# A minibinder against a TIGR02453 family protein

The most distinctive residue of this site was a phenylalanine at the end of a target helix, its ring available for a binder to pack against. The target was a TIGR02453 family protein from Bacillota, and the binder a helical protein of 93 residues. All structures and effects on binding described here were computed, not measured.

Target sequence: MFQGFTPEAVEFLWGIKFNNNREWFLPRKEQFLALVDRPMRELGSEIFDAIAVEYPKQSLKLHVCRIYRDARRLFGRGPYKDHLWFTIERPHERFEGVPALYFELAPNYFSYGCGYWDASPATMAKLRRRIETDPKRLEKLVRKLNKSRFTLSGEQFKRPKGDVGKLLNPWYNAKNIAVGYDDNPEGVLFTPELKDEVLAGFRELMPLYLYLDSLAGDPEPNKE

Starting binder: DSLAAVVKIVSSDEFREDLRQLRRYRARHGEGLPIGSSTRRLFVELFMENRFEAAEDEGATAERLLELAAEFQREAERAFDRYFDLIERELRR

Predicted complex (target, then binder):
């Protein structure tokens, strides 16, 4: 049963960041499992169990990341992730971009939200087409989100793709779609109430998740 | 320009905060004040992130960034070595 992360978990992630090598990590692997991995899996599974019951037709799956970095993405940083996460999303093939609900713990922040890690150009073209043909569905979602703690993040095209009004322009002209809430790695992070906070956040974000996931069923637009 | 990138990094709130955390970590664990290798690693990571951001602003794809990663890392290491005294001076402010 999830009881909260600990200040020692946050300190362990700083340890990985500053000592990202096998000599430091391997003797401390059991500490990683106890301080970070086990609480992450408990939090993820307890939240997933609640969400999956509420959305049985979505066939959701929980994914908890591994500590090892992808060899293709080391970029000189060492073999271990210094921030860890779980996602809740439907099963998909590796190249199929799907939205996810996520929770992330880093040494200097924690975050949770919903969106794409890196939406394909095809997915973003489907979103723009849907905004053009049926803007009211997204408008309703965005008005609620703008009153929430979640904020749209990510890069915009330097040359806007179009003008669909003040409310939806940030979504229409985005390179990727993700909304999230970030906070310092303290306070509620160290309590069992973190589960309730993140679960309430995911419930609030489920309408957006369903909206984005439904894009997969849209026909691909003509090449632009 | 390498010098402009160095100044931007060592003046950033991100670099200064990460360095404060490194000092606290090492003091708590009996390792003393930050040493060159840890400071160098922090600098190189942030320098490379800056170079990736600039390349993305100019339109580089993820595939292109992977091709450039080794070059950016070498550039970052040369910048650290060349501007070590500037980096050290800014760390003590």

That phenylalanine, F18, shared its helix with target E11, W14, G15 and K17, and faced binder helix 2. Binder helices 3 and 4 met a target loop carrying R72, F75 and R77.

## Helix 2 and the F18 patch

The first design carried D18T+A62G. Binder D18 had only grazed target W14, K17 and F18, and A62 had no lasting contact. Predicted affinity increased over the start, making this the running best. T18 rested against F18 while G62 stayed out of the interface, so removing a charge beside the ring plausibly helped, though neither mutation was tested alone.

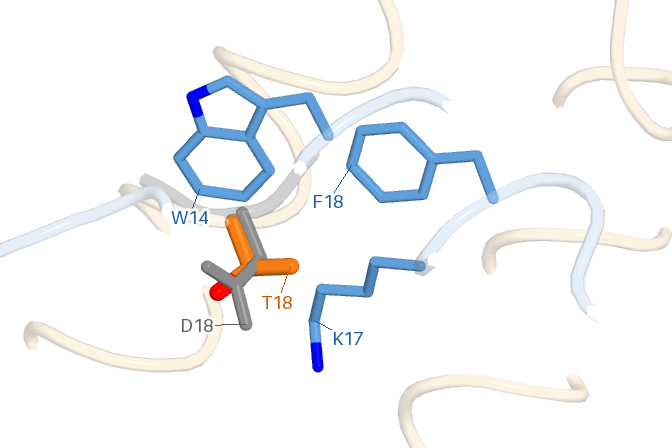
D18T beside target W14, K17 and F18, with the old side chain gray, the new one orange and target residues blue. Only one of the repeated predictions is pictured each time, with dashes for its possible hydrogen bonds; only those that persist from model to model count as bonds in the text.

In Y25H+E45D, the binder lost a tyrosine lying across target E11, W14, G15 and F18, and a glutamate brushing K17 and R77. It was predicted to bind far worse and was dropped. It could not be placed reliably, perhaps because histidine covers less surface than tyrosine.

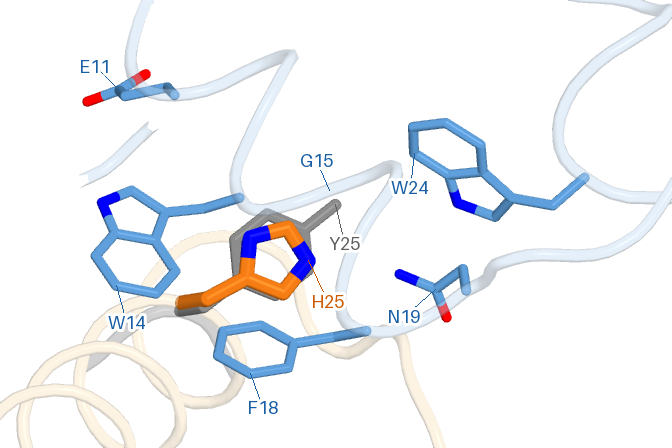
Y25H among target E11, W14, G15 and F18.

Q21R+Y25S changed the same tyrosine along with binder Q21, which lay against target W14 and F18. The modelled interaction lost much of its strength against the running best. No dependable binding mode emerged. Losing the ring was again a likely cause, although the arginine may have contributed.

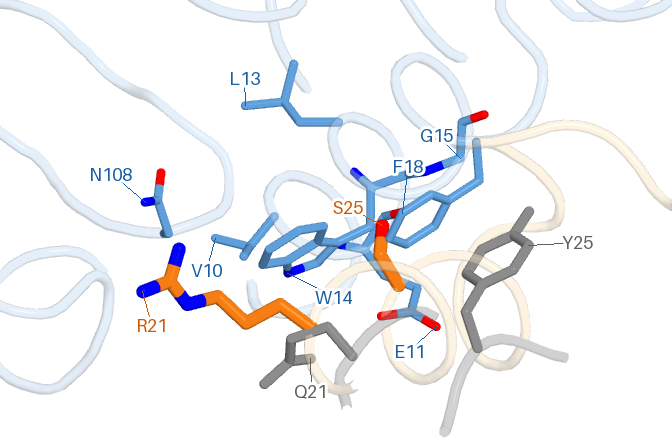
Q21R+Y25S laid onto the earlier pose, near target E11, W14 and F18.

## Around the F75 loop

I35Y+L66M altered binder I35, which had no regular partner, and L66, which leaned on target F75. With these applied, contact with the target was expected to weaken sharply. The complex became uncertain, leaving no contacts to show which mutation was responsible.

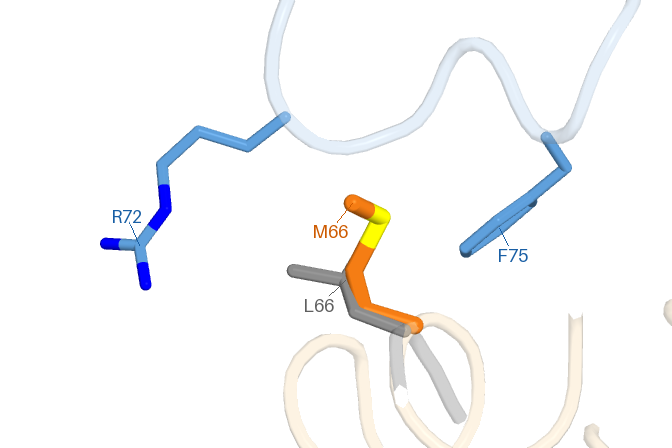
L66M laid onto the earlier pose, beside target R72 and F75.

L66I then changed that leucine against F75 on its own. Computed affinity decreased greatly relative to the running best. The binder found no settled position, suggesting that a side chain branched close to the backbone fitted poorly in these surroundings.

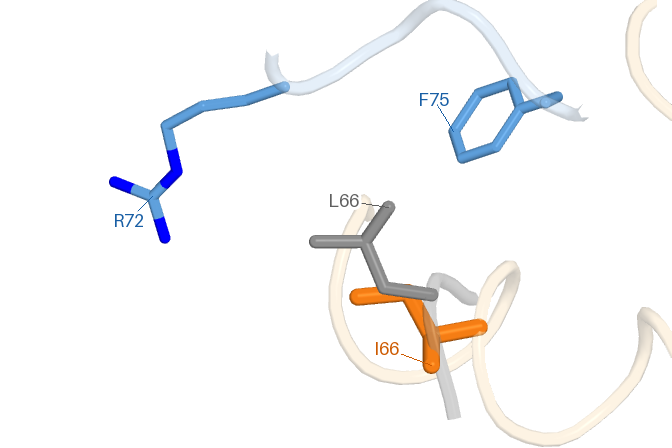
L66I laid onto the earlier pose, beside target R72 and F75.

Q21N+F52I+L66I combined that mutation with changes to binder Q21, on target W14 and F18, and binder F52, on F75. The binder ended up binding better in the prediction, and all three were kept. N21 touched W14, while both isoleucines met F75. The effect of I66 evidently depended on context; a smaller residue at 52 may have let the pair settle around the ring, though N21 could also have mattered.

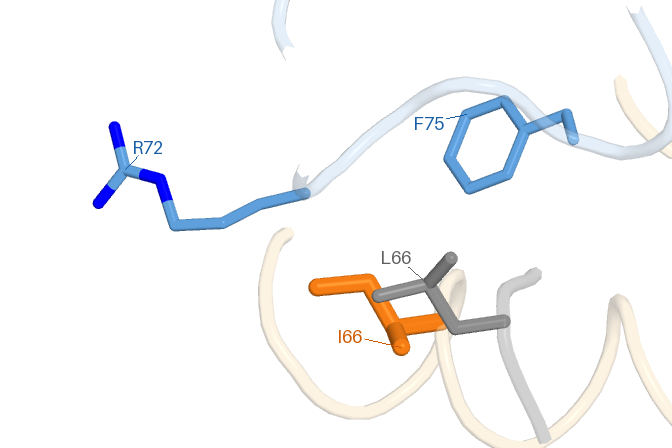
L66I in the triple mutant, with target R72 and F75.

## The W14 face and the loop

L22I+R24F replaced binder L22, against target F18, and R24, salt-bridged to target E11. The predicted interaction lost a great deal of strength. No trustworthy arrangement remained. Phenylalanine cannot pair with a carboxylate, and isoleucine may have disturbed the fit at F18.

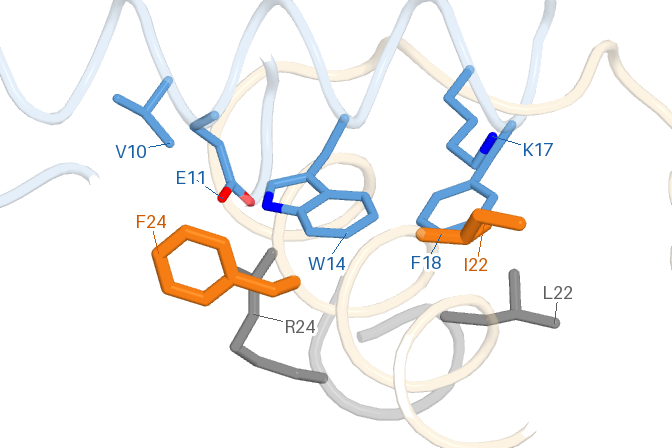
L22I+R24F laid onto the earlier pose, near target E11, W14 and F18.

Binder T18 sat against target K17 and F18. When T18L was applied, contact with the target was predicted to strengthen, and this became the running best. L18 lay on W14 and K17, probably because leucine suits an indole ring and a lysine's hydrocarbon stem. Binder N21 reached F18 and E45 paired with K17, while R28 lost its salt bridge to E11.

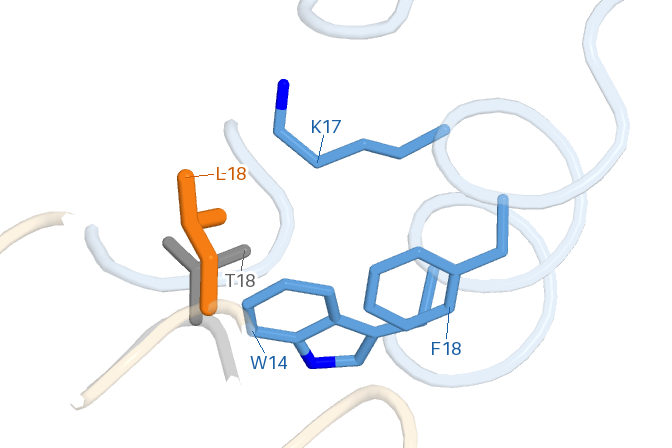
T18L with target W14, K17 and F18.

I52F+I66L restored the original residues where the binder's isoleucines touched target F75 and R72, respectively. Predicted affinity fell far below the running best. The restored residues kept those partners, but binder L65 left F75, L18 left W14 and the E45 bridge to K17 broke. The bulkier phenylalanine may have shifted the whole binder.

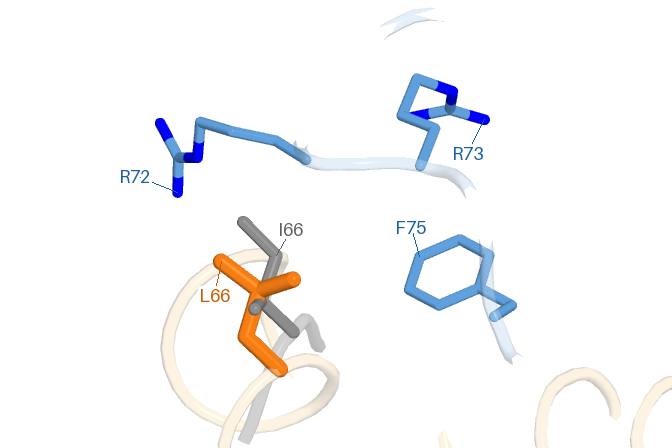
I66L with target R72, R73 and F75.

L22A+Y25R changed the binder leucine on target F18 and the tyrosine spanning E11 to F18. This design ended up binding far worse in the model. Its placement was unresolved, as with the other Y25 replacements. That fitted a need for the tyrosine, although each replacement came with a second mutation.

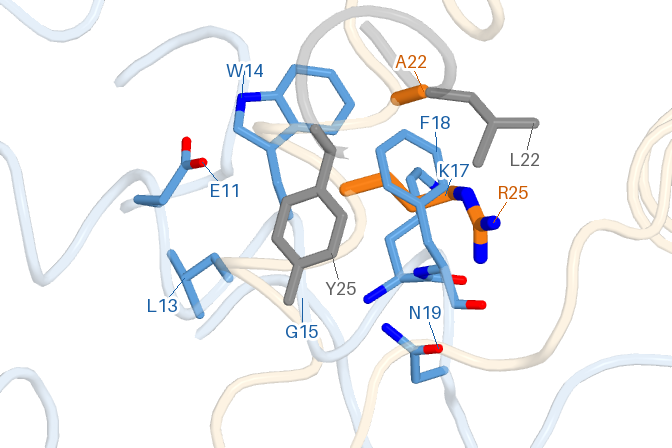
L22A+Y25R laid onto the earlier pose, near target E11, W14, G15 and F18.

## The polar rim

R41G+E45L removed two binder charges. R41 had lain on target F18 and hydrogen-bonded to the K17 and F18 backbone; E45 had paired with K17 and touched R77. The computed interaction was much weaker than that of the running best. G41 offered no stable contact and L45 kept only R77. The lost interactions probably outweighed a new salt bridge from binder E56 to target R73, and glycine may also have loosened the helix.

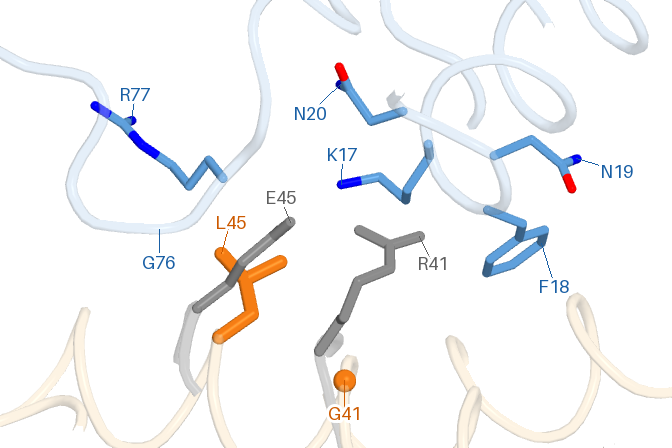
R41G+E45L near target K17, F18 and R77.

Binder E31 and E63 merely skimmed target N19 and R72, respectively. With E31M+E63A, binding was expected to weaken. Neither new residue engaged the target, and binder L18, R24 and E45 lost their links to W14, E11 and K17. The local contacts did not explain these distant changes.

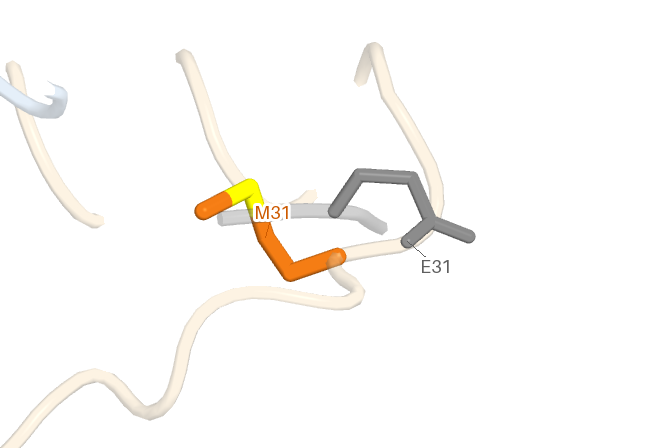
E31M, with no target residue close enough to draw.

E17L replaced a binder glutamate that just reached target N108. Modelled affinity decreased, so the running best stood. L17 found no steady partner and binder L18 slipped off W14, suggesting that a polar residue suited this edge. Binder R28 regained its bridge to E11, apparently without compensating.

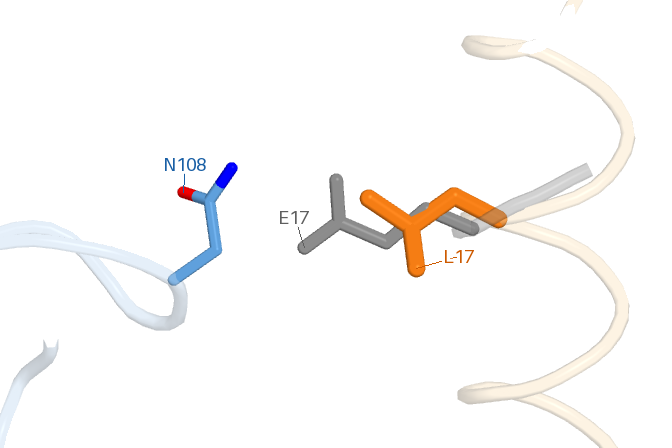
E17L beside target N108.

## Helix 3 between the two phenylalanines

M48I+E88M changed binder M48, against target F75, and E88, outside the interface. The binder ended up with better predicted binding, and both were carried forward. I48 still met F75 and M88 remained unengaged. Binder R41 and E45 lost their polar links to K17, but E53 no longer sat near the like-charged target E155. A more rigid side chain on F75 or reduced repulsion could explain the gain; neither mutation was isolated.

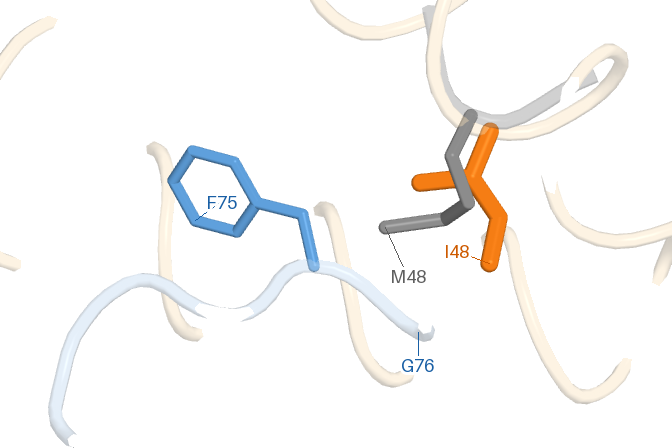
M48I with target F75 and G76.

S38V+A70P altered two binder residues without consistent target contacts. The modelled interaction gained strength, giving a new running best. V38 now touched F18, and binder I66 picked up R73 and F75. Valine plausibly added nonpolar cover to the ring, while P70, making no steady contact itself, may have reshaped helix 4.

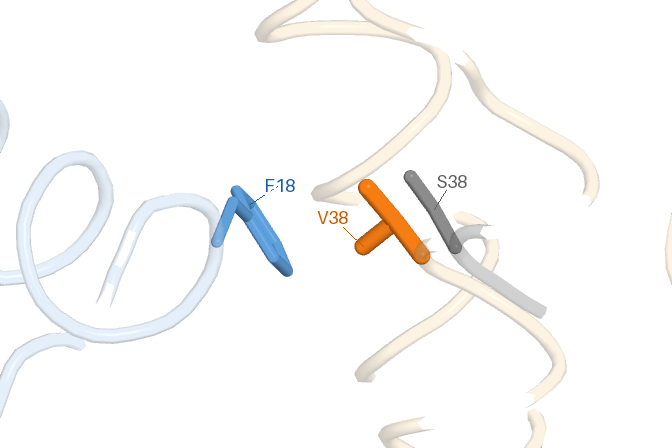
S38V beside target F18.

R28D+L42E put acids at binder R28, marginally touching target E11, and L42, resting on F18. With this pair, contact with the target was predicted to weaken greatly. D28 sat near the like charge of E11, and although E42 and E45 both paired with K17, binder V38 left F18 and E17 left N108. Repulsion and a charge beside the ring probably cost more than the salt bridges returned.

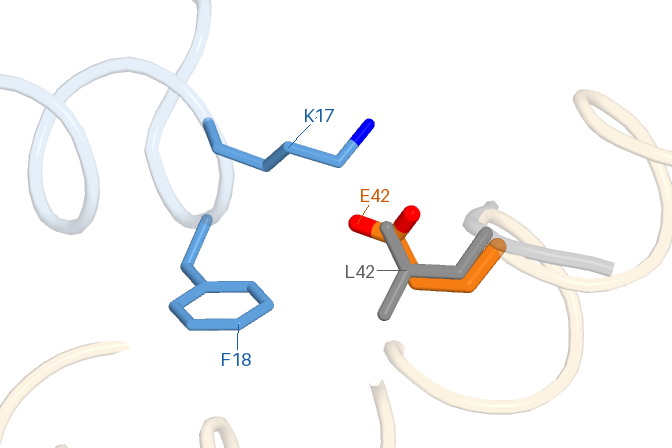
L42E with target K17 and F18.

## What this target wants

The best design carried D18L+Q21N+S38V+M48I+F52I+A62G+L66I+A70P+E88M. It was predicted to bind far better than the start, with a confidently modelled interface.

Final binder: DSLAAVVKIVSSDEFRELLRNLRRYRARHGEGLPIGSVTRRLFVELFIENRIEAAEDEGATGERLIELAPEFQREAERAFDRYFDLIMRELRR

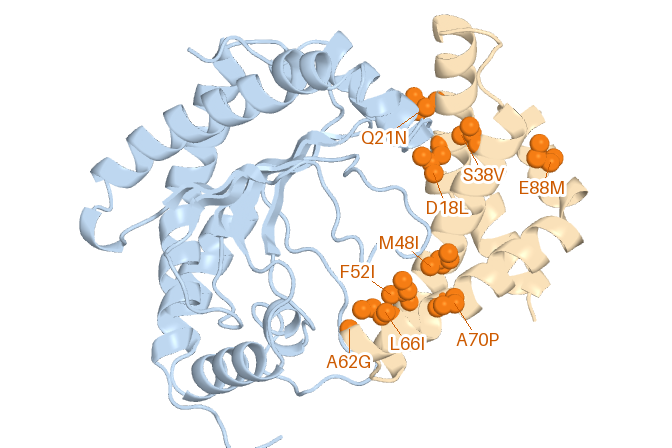
The final complex, with the target pale blue, the binder pale orange and side chains that differ from the start as orange spheres.

The predictions favored nonpolar cover over two aromatic patches. At target W14 and F18, that meant binder Y25 with aliphatic L18, L22, V38 and L42, alongside a small, neutral N21. At target F75, it meant binder I48, I52, I66 and A69, with positions 52 and 66 best considered together.

Around these patches, the predictions favored polar partners: binder R24 and H29 for target E11, R41 for the F18 backbone, E17 for N108 and E45 beside R77. They argued against replacing Y25, placing acids against F18 or E11, and stripping charged residues from the rim. An added salt bridge was no guarantee of better predicted binding when packing on the rings was lost.